An arginine on a helix, long and positively charged, is the most distinctive residue in a patch of strands and proline-rich loops on this target, a DUF7296 domain-containing protein from Pseudonocardiaceae. The binder is a nanobody.

Target sequence: MKFYEFRQTNTGGRFVFDRARGITKHVVIEATSAEEANRRASEIGLNFDDADTCCGERWQLAEDFDGCGGYDVPTVEDGSTPAEELVPEVGYLELEGPHVYVHHANGVIAGYADPGPTA

Starting nanobody: QVQLVESGGGLVQAGGSLRLSCAASGFTYPVWRMEWYRQAPGKEREGLEYIDNEGHGTRYADSVKGRFTISRDNAKNTVYLQMNSLKPEDTAVYYCNVEVRISSTFVLLYWGQGTQVTVSA

This is the structural model for those sequences.
């Protein structure tokens, strides 16, 4: 099992958030392959055909390079940052909830959020 | 063992009422937010209402405004959905969702398995 990051671009000047489905700026999916991760991402609600004339597609498909892909632990920013350590950039929705959702194979969704103003 | 148990669903005639319950157990951390969702056949899951651990933060879908009321019993870790003036359009599987705050930066989402509500004409 590996963890595959799906990073949302600000297509059309907006991010799409759906707490019930576990969709935010960074969506991480635990899967056996990039192909499975992509299928699950589509089932969750990530639209890979959503594109903007200026900015490209909102979501990009995950890939396995040379039979290797994903990471052994939940990471974001192309594996450079553990999901729990992400310090999210300030945005117009920074206080609405987690900035990373990790969709585990067992169905649990873990959300990682900025501590907010009172932390 | 973490458990979410929905109950109170069933078959009811239009204009009738039902009270759904969702009992949360096995959590070692404070339950921050409890919520109700529903999913009708062939439709996407719809958020209905939520309630925080202080009894605040009620939010509802326009289609159920004034008919459905959320409440919470913190001693029992149970959330209720009182559904009045039911319509056939309310036929759906109703899901409980719980957000548990592990820390200021970490939450877990748990979904119940759902309870069927069927409203006949």
């Amino acid at each position: 099992m590996k963890f595959y990051e799906f990073r949302q671009t600000n297509t059309g000047g907006r991010f799409v958030f759906d707490r019930a489905r576990g969709i935010t700026k960074h969506v991480v999916i635990e899967a056996t392959s990039a192909e499975e991760a992509n299928r699950r991402a589509s089932e969750i609600g990530l639209n890979f055909d959503d594109a903007d004339t200026c900015c490209g597609e909102r979501w990009q498909l995950a890939e396995d390079f040379d039979g290797c892909g994903g990471y052994d632990v939940p990471t974001v920013e192309d594996g450079s940052t553990p999901a729990e350590e992400l310090v999210p950039e300030v945005g117009y929705l920074e206080l609405e909830g987690p900035h990373v959702y990790v969709h585990h194979a067992n169905g649990v969704i873990a959300g990682y959020a900025d501590p907010g103003p009172t932390a | 063992q973490v458990q979410l148990v929905e109950s109170g669903g069933g078959l009811v005639q239009a204009g009738g009422s039902l009270r759904l319950s969702c009992a949360a157990s096995g959590f070692t951390y404070p339950v921050w937010r409890m919520e109700w969702y529903r999913q009708a056949p062939g439709k996407e899951r719809e958020g209905l209402e939520y309630i925080d651990n202080e009894g605040h933060g009620t939010r509802y879908a326009d289609s159920v405004k004034g008919r459905f009321t959320i409440s919470r019993d913190n001693a029992k870790n149970t959330v209720y959905l009182q559904m009045n003036s039911l319509k056939p359009e309310d036929t759906a599987v109703y899901y409980c969702n719980v957000e548990v705050r592990i820390s200021s930066t970490f939450v877990l989402l748990y979904w119940g398995q759902g309870t069927q509500v069927t409203v006949s004409a």

Every structure and outcome here is computed, and none rests on a binding measurement. Numbering runs sequentially along each chain, without an antibody scheme. Each mutant changes the nanobody and is compared with the baseline, the best design so far. The first baseline is the starting nanobody, which the model cannot place reliably on the target.

## Mutant 1

What happens when the CDR3 loop, which has no dependable contacts, takes E99D, S104T, F106T and L109Y together?

Prediction: The mutant is less likely to bind, by the model. Its position is also uncertain, so contacts cannot explain why.

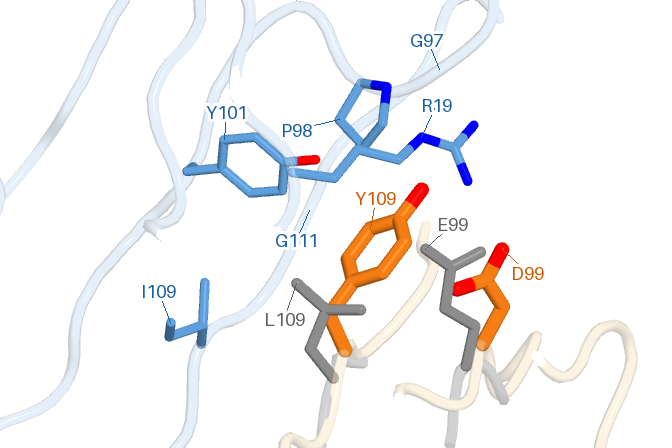
L109Y and E99D with target Arg19, Tyr101 and Ile109, showing old side chains in gray, new ones in orange and target residues in blue. Dashes in these pictures mark polar contacts in a single prediction; only those that persist from model to model count as bonds in the text.

## Mutant 2

F106Y adds a hydroxyl to one CDR3 ring, and L108F introduces another ring. How does this pair fare?

Prediction: The pair is predicted to be harmful, and no clear binding mode emerges.

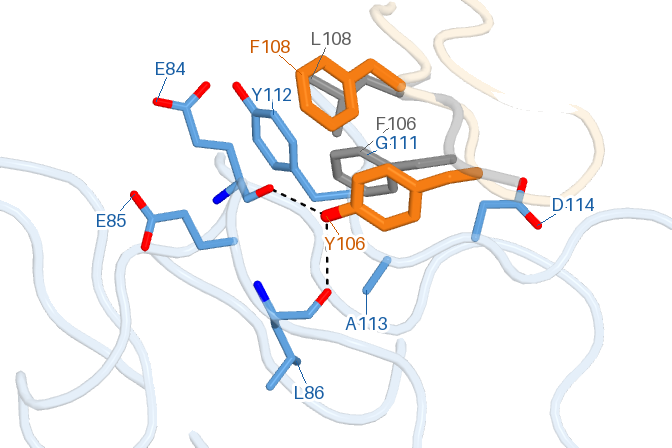
F106Y and L108F with target Glu84, Tyr112 and Asp114, the old binder overlaid on the new pose.

## Mutant 3

What follows from trimming a methyl group with T105S while enlarging the neighboring ring with F106W?

Prediction: A weaker binder is expected. Neither version settles on the target, leaving the cause unknown.

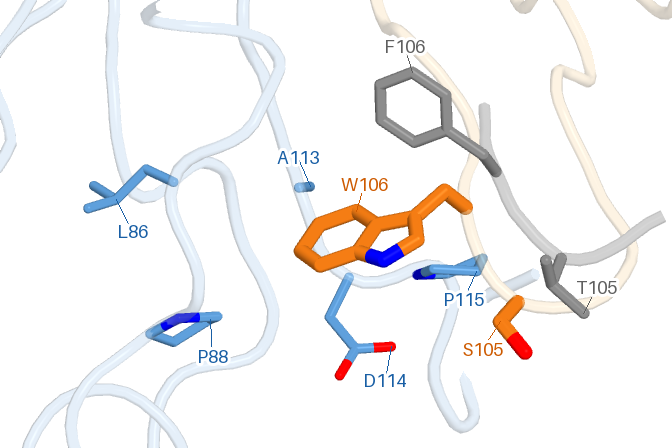
F106W and T105S with target Pro88, Ala113 and Asp114, the old binder overlaid on the new pose.

## Mutant 4

L108Y and L109G replace adjacent leucines with an aromatic residue and a flexible glycine. What is the effect?

Prediction: The modelled interaction gets weaker, and the placement stays unresolved.

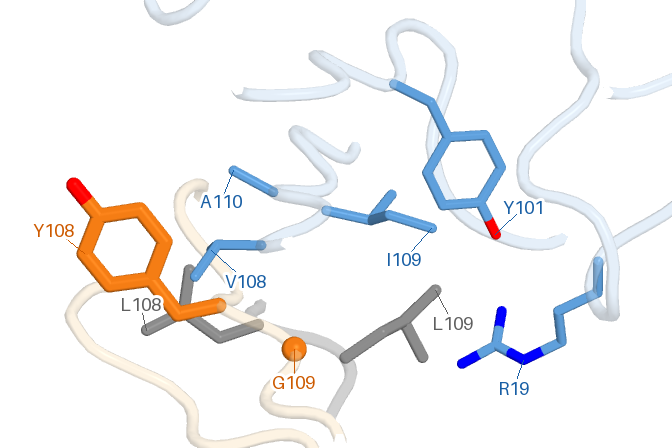
L109G and L108Y with target Tyr101, Val108 and Ile109.

## Mutant 5

T105V and V107T exchange the places of a polar and a nonpolar side chain of similar shape. Does the order matter?

Prediction: The swapped version is predicted to bind worse, with no trustworthy contacts to interpret.

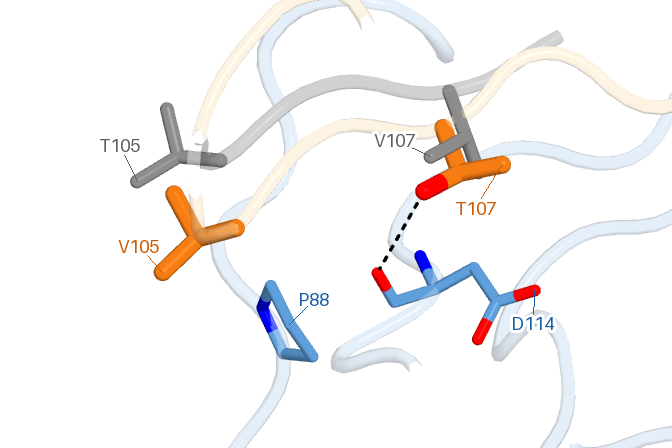
T105V and V107T with target Pro88 and Asp114, the old binder overlaid on the new pose.

## Mutant 6

What does L108F do alone?

Prediction: This single substitution is predicted to be harmful. The larger ring may fit poorly, but the docking is too uncertain to show it.

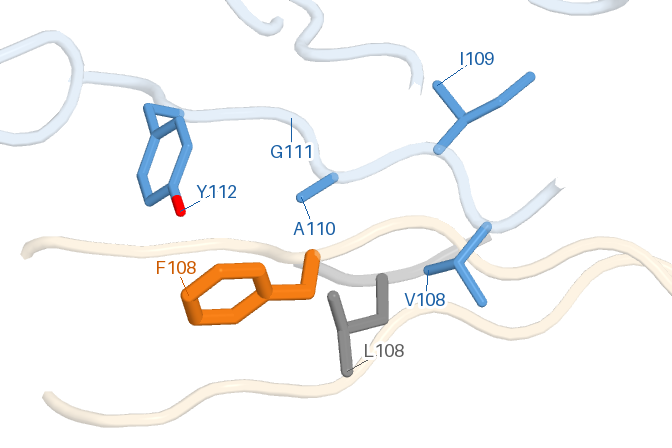
L108F with target Val108, Ala110 and Tyr112.

## Mutant 7

How does CDR3 respond when T105Q lengthens a polar side chain and L109D replaces a hydrophobic one with an acid?

Prediction: By the model, binding becomes less likely. There is again no defined interface to inspect.

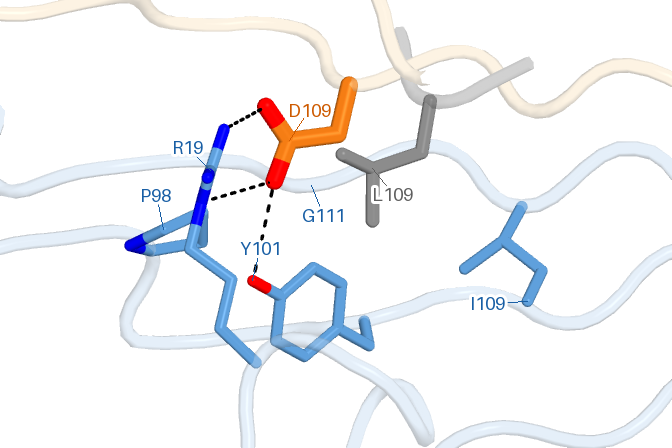
L109D with target Arg19, Tyr101 and Ile109.

## Mutant 8

S104Y, V107L and L108F all add bulk to CDR3. What comes of that?

Prediction: The mutant is expected to be a weaker binder and finds no reliable position. It includes L108F, already unfavorable alone, so it says little about the other two.

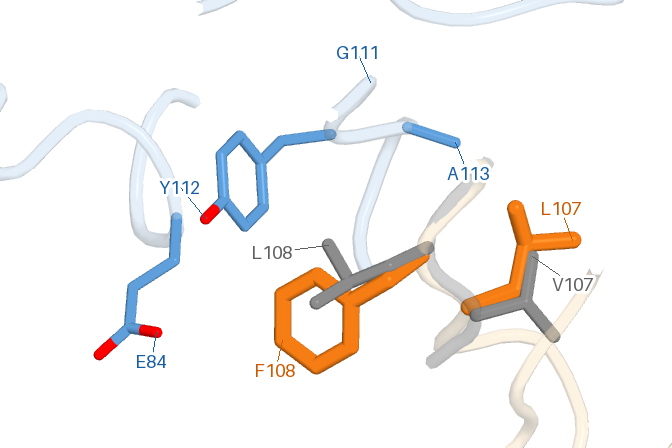
V107L and L108F with target Gly111, Tyr112 and Ala113, the old binder overlaid on the new pose.

## Mutant 9

What if V107L comes with L108Q, which puts a polar amide next door?

Prediction: The modelled interaction weakens. With the orientation still in doubt, neither substitution can be singled out.

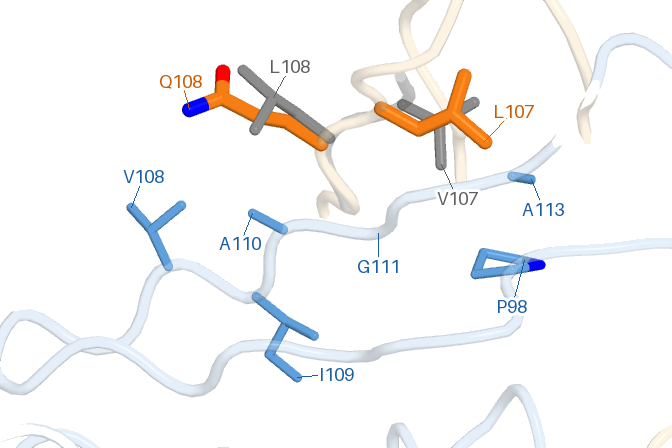
V107L and L108Q with target Pro98, Val108 and Gly111.

## Mutant 10

P30S removes a proline from CDR1, while V100P adds one to CDR3 alongside V107L. How does the nanobody fare?

Prediction: It is predicted to bind worse and remains without a clear pose, so the starting sequence is still the baseline.

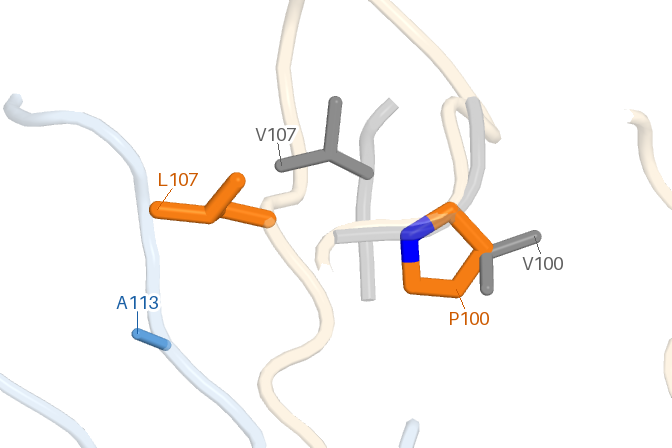
V107L and V100P with target Ala113, the old binder overlaid on the new pose.

## Mutant 11

E54D shortens an acid in CDR2, and V107L lengthens a hydrophobic side chain in CDR3. Neither old residue has an established partner. What results?

Prediction: This mutant is more likely to bind, by the model, and becomes the baseline. A defined pose appears, with binder Leu107 resting against target Pro98 and Gly111 and forming a backbone hydrogen bond with Gly111. Binder Asp54 makes no lasting contact.

Leucine's extra reach plausibly helps seat CDR3 along the target strand. However, V107L also occurs in three unfavorable mutants and is never tested alone, so the credit belongs to the pair.

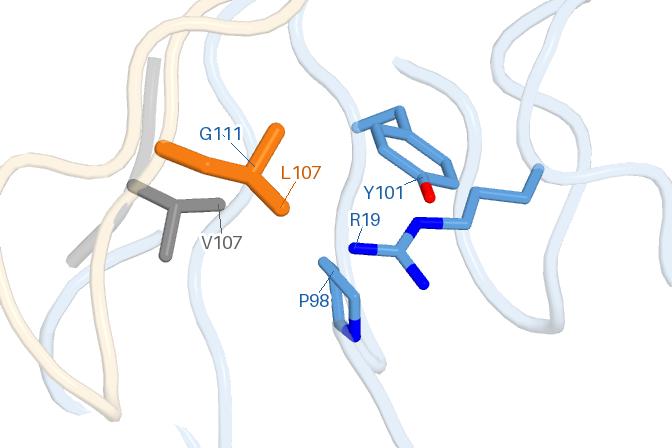
V107L with target Pro98, Tyr101 and Gly111.

## Mutant 12

Binder Leu108 lies against target Val108 and Ala110, while binder Leu109 touches target Ile109 and hydrogen-bonds to it backbone to backbone. What do L108V and L109R do?

Prediction: The mutant is expected to be a much weaker binder, and the defined pose is lost. Valine has less reach, and arginine brings charge to a nonpolar contact. Either could disrupt the pairing with the strand.

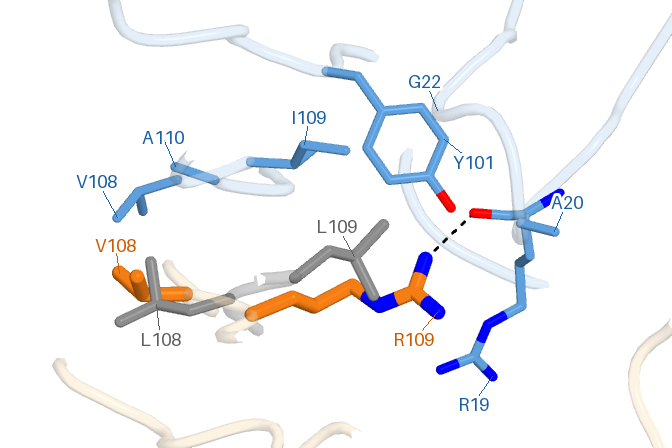
L109R and L108V with target Arg19, Val108, Ile109 and Ala110.

## Mutant 13

Binder Arg101 sits near the like charge of target Arg19. Binder Thr105 touches target Ala113 and Pro115, sharing a backbone hydrogen bond with Ala113. What about R101K with T105N?

Prediction: Together they are predicted to be harmful, and the placement becomes unreliable. Lysine keeps the positive charge, while asparagine lacks threonine's branching, which suits an extended backbone. Their effects cannot be separated.

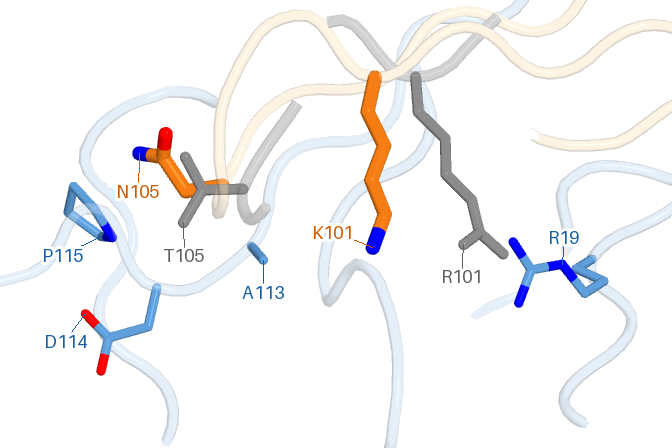
T105N and R101K with target Arg19, Ala113 and Pro115.

## Mutant 14

Binder Asn97 grazes target Ala20, binder Phe106 lies on target Ala110 and Tyr112, and binder Tyr110 meets target Val108. What follows from N97M, F106R and Y110I?

Prediction: The modelled interaction gets stronger, and all three carry forward. Binder Met97 packs against target Arg19, binder Arg106 both touches and hydrogen-bonds to target Tyr112, and binder Ile110 has no consistent partner.

Elsewhere, binder Arg33 meets target Arg19 and binder Glu99 hydrogen-bonds to target Tyr101, while binder Leu107 and Leu108 lose some packing. The new polar contacts may outweigh those losses, though no substitution is isolated.

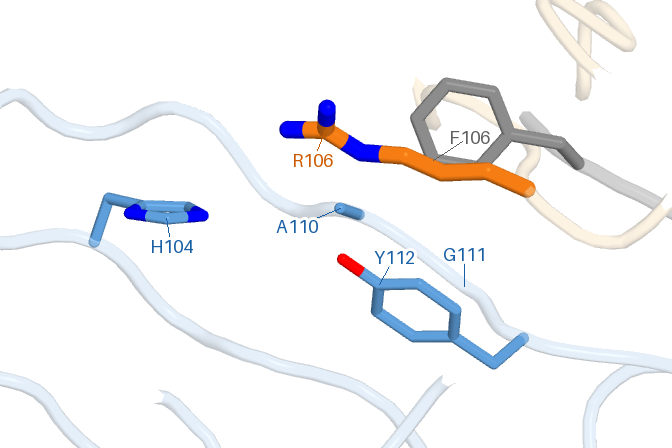
F106R with target Ala110, Gly111 and Tyr112.

## Mutant 15

Binder Leu107 shares a backbone hydrogen bond with target Gly111. Binder Leu109 shares one with target Ile109 and nestles against it and Tyr101. What is the effect of L107I and L109K?

Prediction: The mutant is predicted to bind far worse, with no stable placement. As in mutant 12, a positive charge replaces binder Leu109, suggesting that this spot needs a hydrophobic residue. Isoleucine's different branching may also contribute.

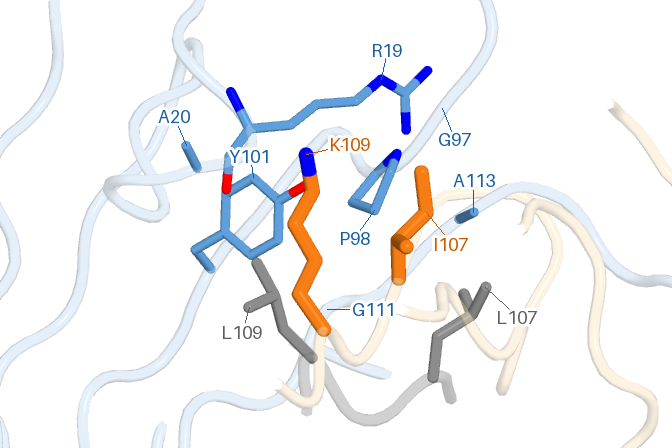
L109K and L107I with target Arg19, Pro98, Tyr101 and Gly111, the mutant overlaid on the earlier design's pose.

## Mutant 16

Binder Arg106 lies along target Tyr112 and hydrogen-bonds to it. What happens with R106S alone?

Prediction: Binding is less likely, by the model. Serine still touches target Tyr112 but loses the hydrogen bond, and a new salt bridge between binder Glu44 and target Arg21 does not compensate. In this pose, arginine's long reach probably matters.

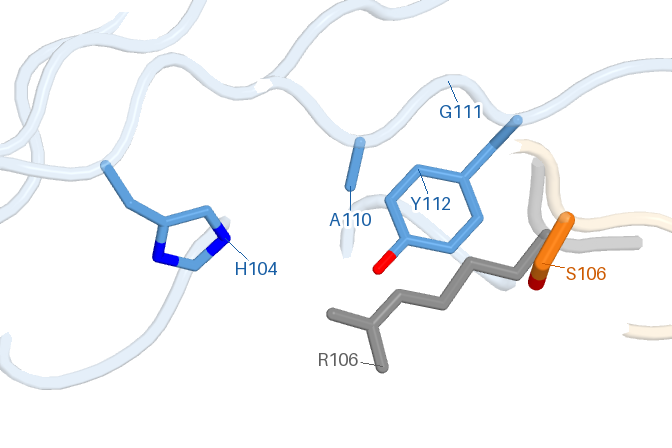
R106S with target His104, Ala110 and Tyr112.

## Mutant 17

Neither binder Pro30 in CDR1 nor binder Tyr50 in CDR2 touches the target consistently. What do P30L and Y50G change?

Prediction: A stronger binder is expected, and it becomes the baseline. Binder Leu30 reaches target Pro117 and Thr118, while binder Gly50 has no regular contact. Binder Arg101 now hydrogen-bonds to the backbone of target Pro117 and touches Thr118. Engaging the target's tail may explain the gain, though Y50G could act indirectly.

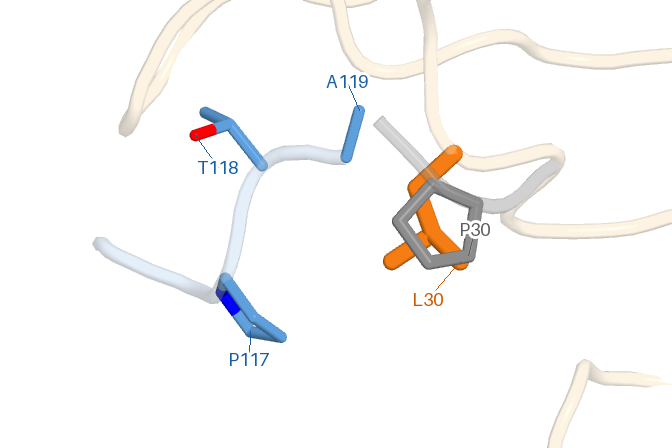
P30L with target Pro117, Thr118 and Ala119.

## Mutant 18

Binder Ile102, in CDR3, has no steady partner on the target. What does I102P do?

Prediction: It is predicted to be helpful and is kept. The proline makes no persistent contact either, but its neighbors do. Binder Arg101 gains a salt bridge with target Asp114, binder Thr105 a backbone hydrogen bond with Asp114, and binder Arg106 a hydrogen bond to the backbone of target Glu84.

In exchange, binder Leu30, Arg33 and Glu99 lose contacts with target Pro117, Arg19 and Tyr101, respectively. Proline restricts backbone rotation, so it probably holds the loop in a more suitable shape.

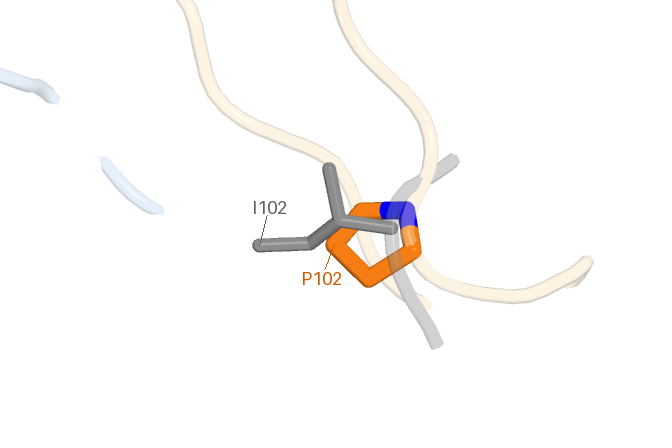
I102P, with no target residue near enough to draw.

## Mutant 19

Binder Asn53 and Val100 have no regular contacts, and binder Ser104 only brushes target Asp114. Binder Thr105 touches target Pro88 and pairs its backbone with Ala113 and Asp114. How do N53Y, V100A, S104N and T105H fare together?

Prediction: The mutant is predicted to bind better and becomes the baseline. Binder His105 keeps threonine's contacts and adds a hydrogen bond to the backbone of target Asp114. Binder Asn104 skims the target from Asp114 to Thr118, while binder Tyr53 and Ala100 form no steady contacts. Histidine's ring, able both to pack and to hydrogen-bond, may help, but all four share the result.

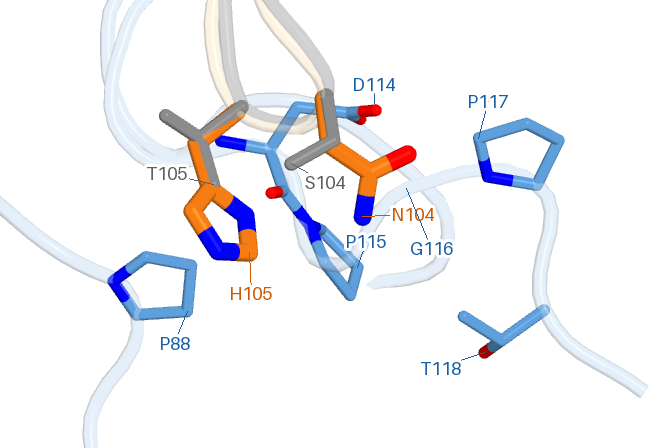
T105H and S104N with target Pro88, Asp114, Pro115 and Pro117.

## What the target wants

Mutant 19 is the best design overall. It is predicted to bind far better than the start, with a confidently modelled interface.

Final nanobody: QVQLVESGGGLVQAGGSLRLSCAASGFTYLVWRMEWYRQAPGKEREGLEGIDYDGHGTRYADSVKGRFTISRDNAKNTVYLQMNSLKPEDTAVYYCMVEARPSNHRLLLIWGQGTQVTVSA

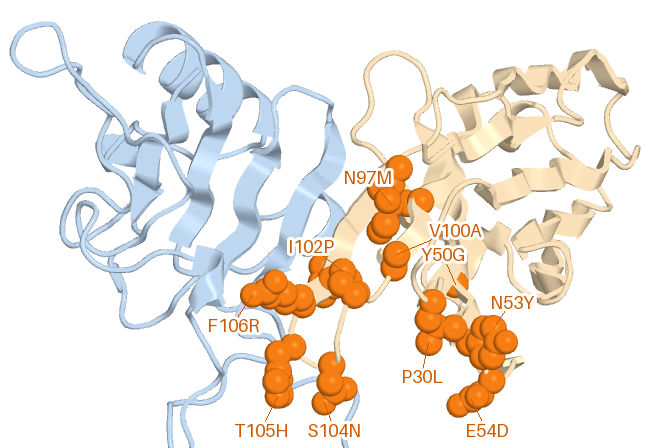
The whole final complex, with the target pale blue, the binder pale orange and side chains that differ from the start as orange spheres.

The predictions favor a CDR3 that runs along the target's strand and adjoining loop, with binder residues 105, 107 and 109 making backbone hydrogen bonds. Its core is hydrophobic. Binder Leu107 covers target Pro98 and Gly111, binder Leu108 meets target Val108 and Ala110, and binder Leu109 lies against target Arg19, Tyr101 and Ile109. Binder Ile110 now touches target Val108 too.

Beside that core, the model favors histidine at binder position 105 against target Pro88, a long arginine at 106 against target Tyr112, and a proline at 102 that likely shapes the loop.

Opposite charges and aromatic rings complete the modelled interface, though most are not tested individually. Binder Glu35 and Glu99 form salt bridges with target Arg19, binder Glu44 with target Arg21, and binder Arg101 with target Asp114. Binder Trp32 rests on target Pro117, and the framework's Tyr37 and Trp111 on target Ala20. Binder Arg33 remains close to target Arg19, a possible repulsion.

The predictions argue against shortening binder Arg106 to serine and, in the starting design, against phenylalanine at 108. Above all, they disfavor disturbing the three leucines: both of the largest setbacks put a positive charge at binder position 109 while altering a nearby leucine.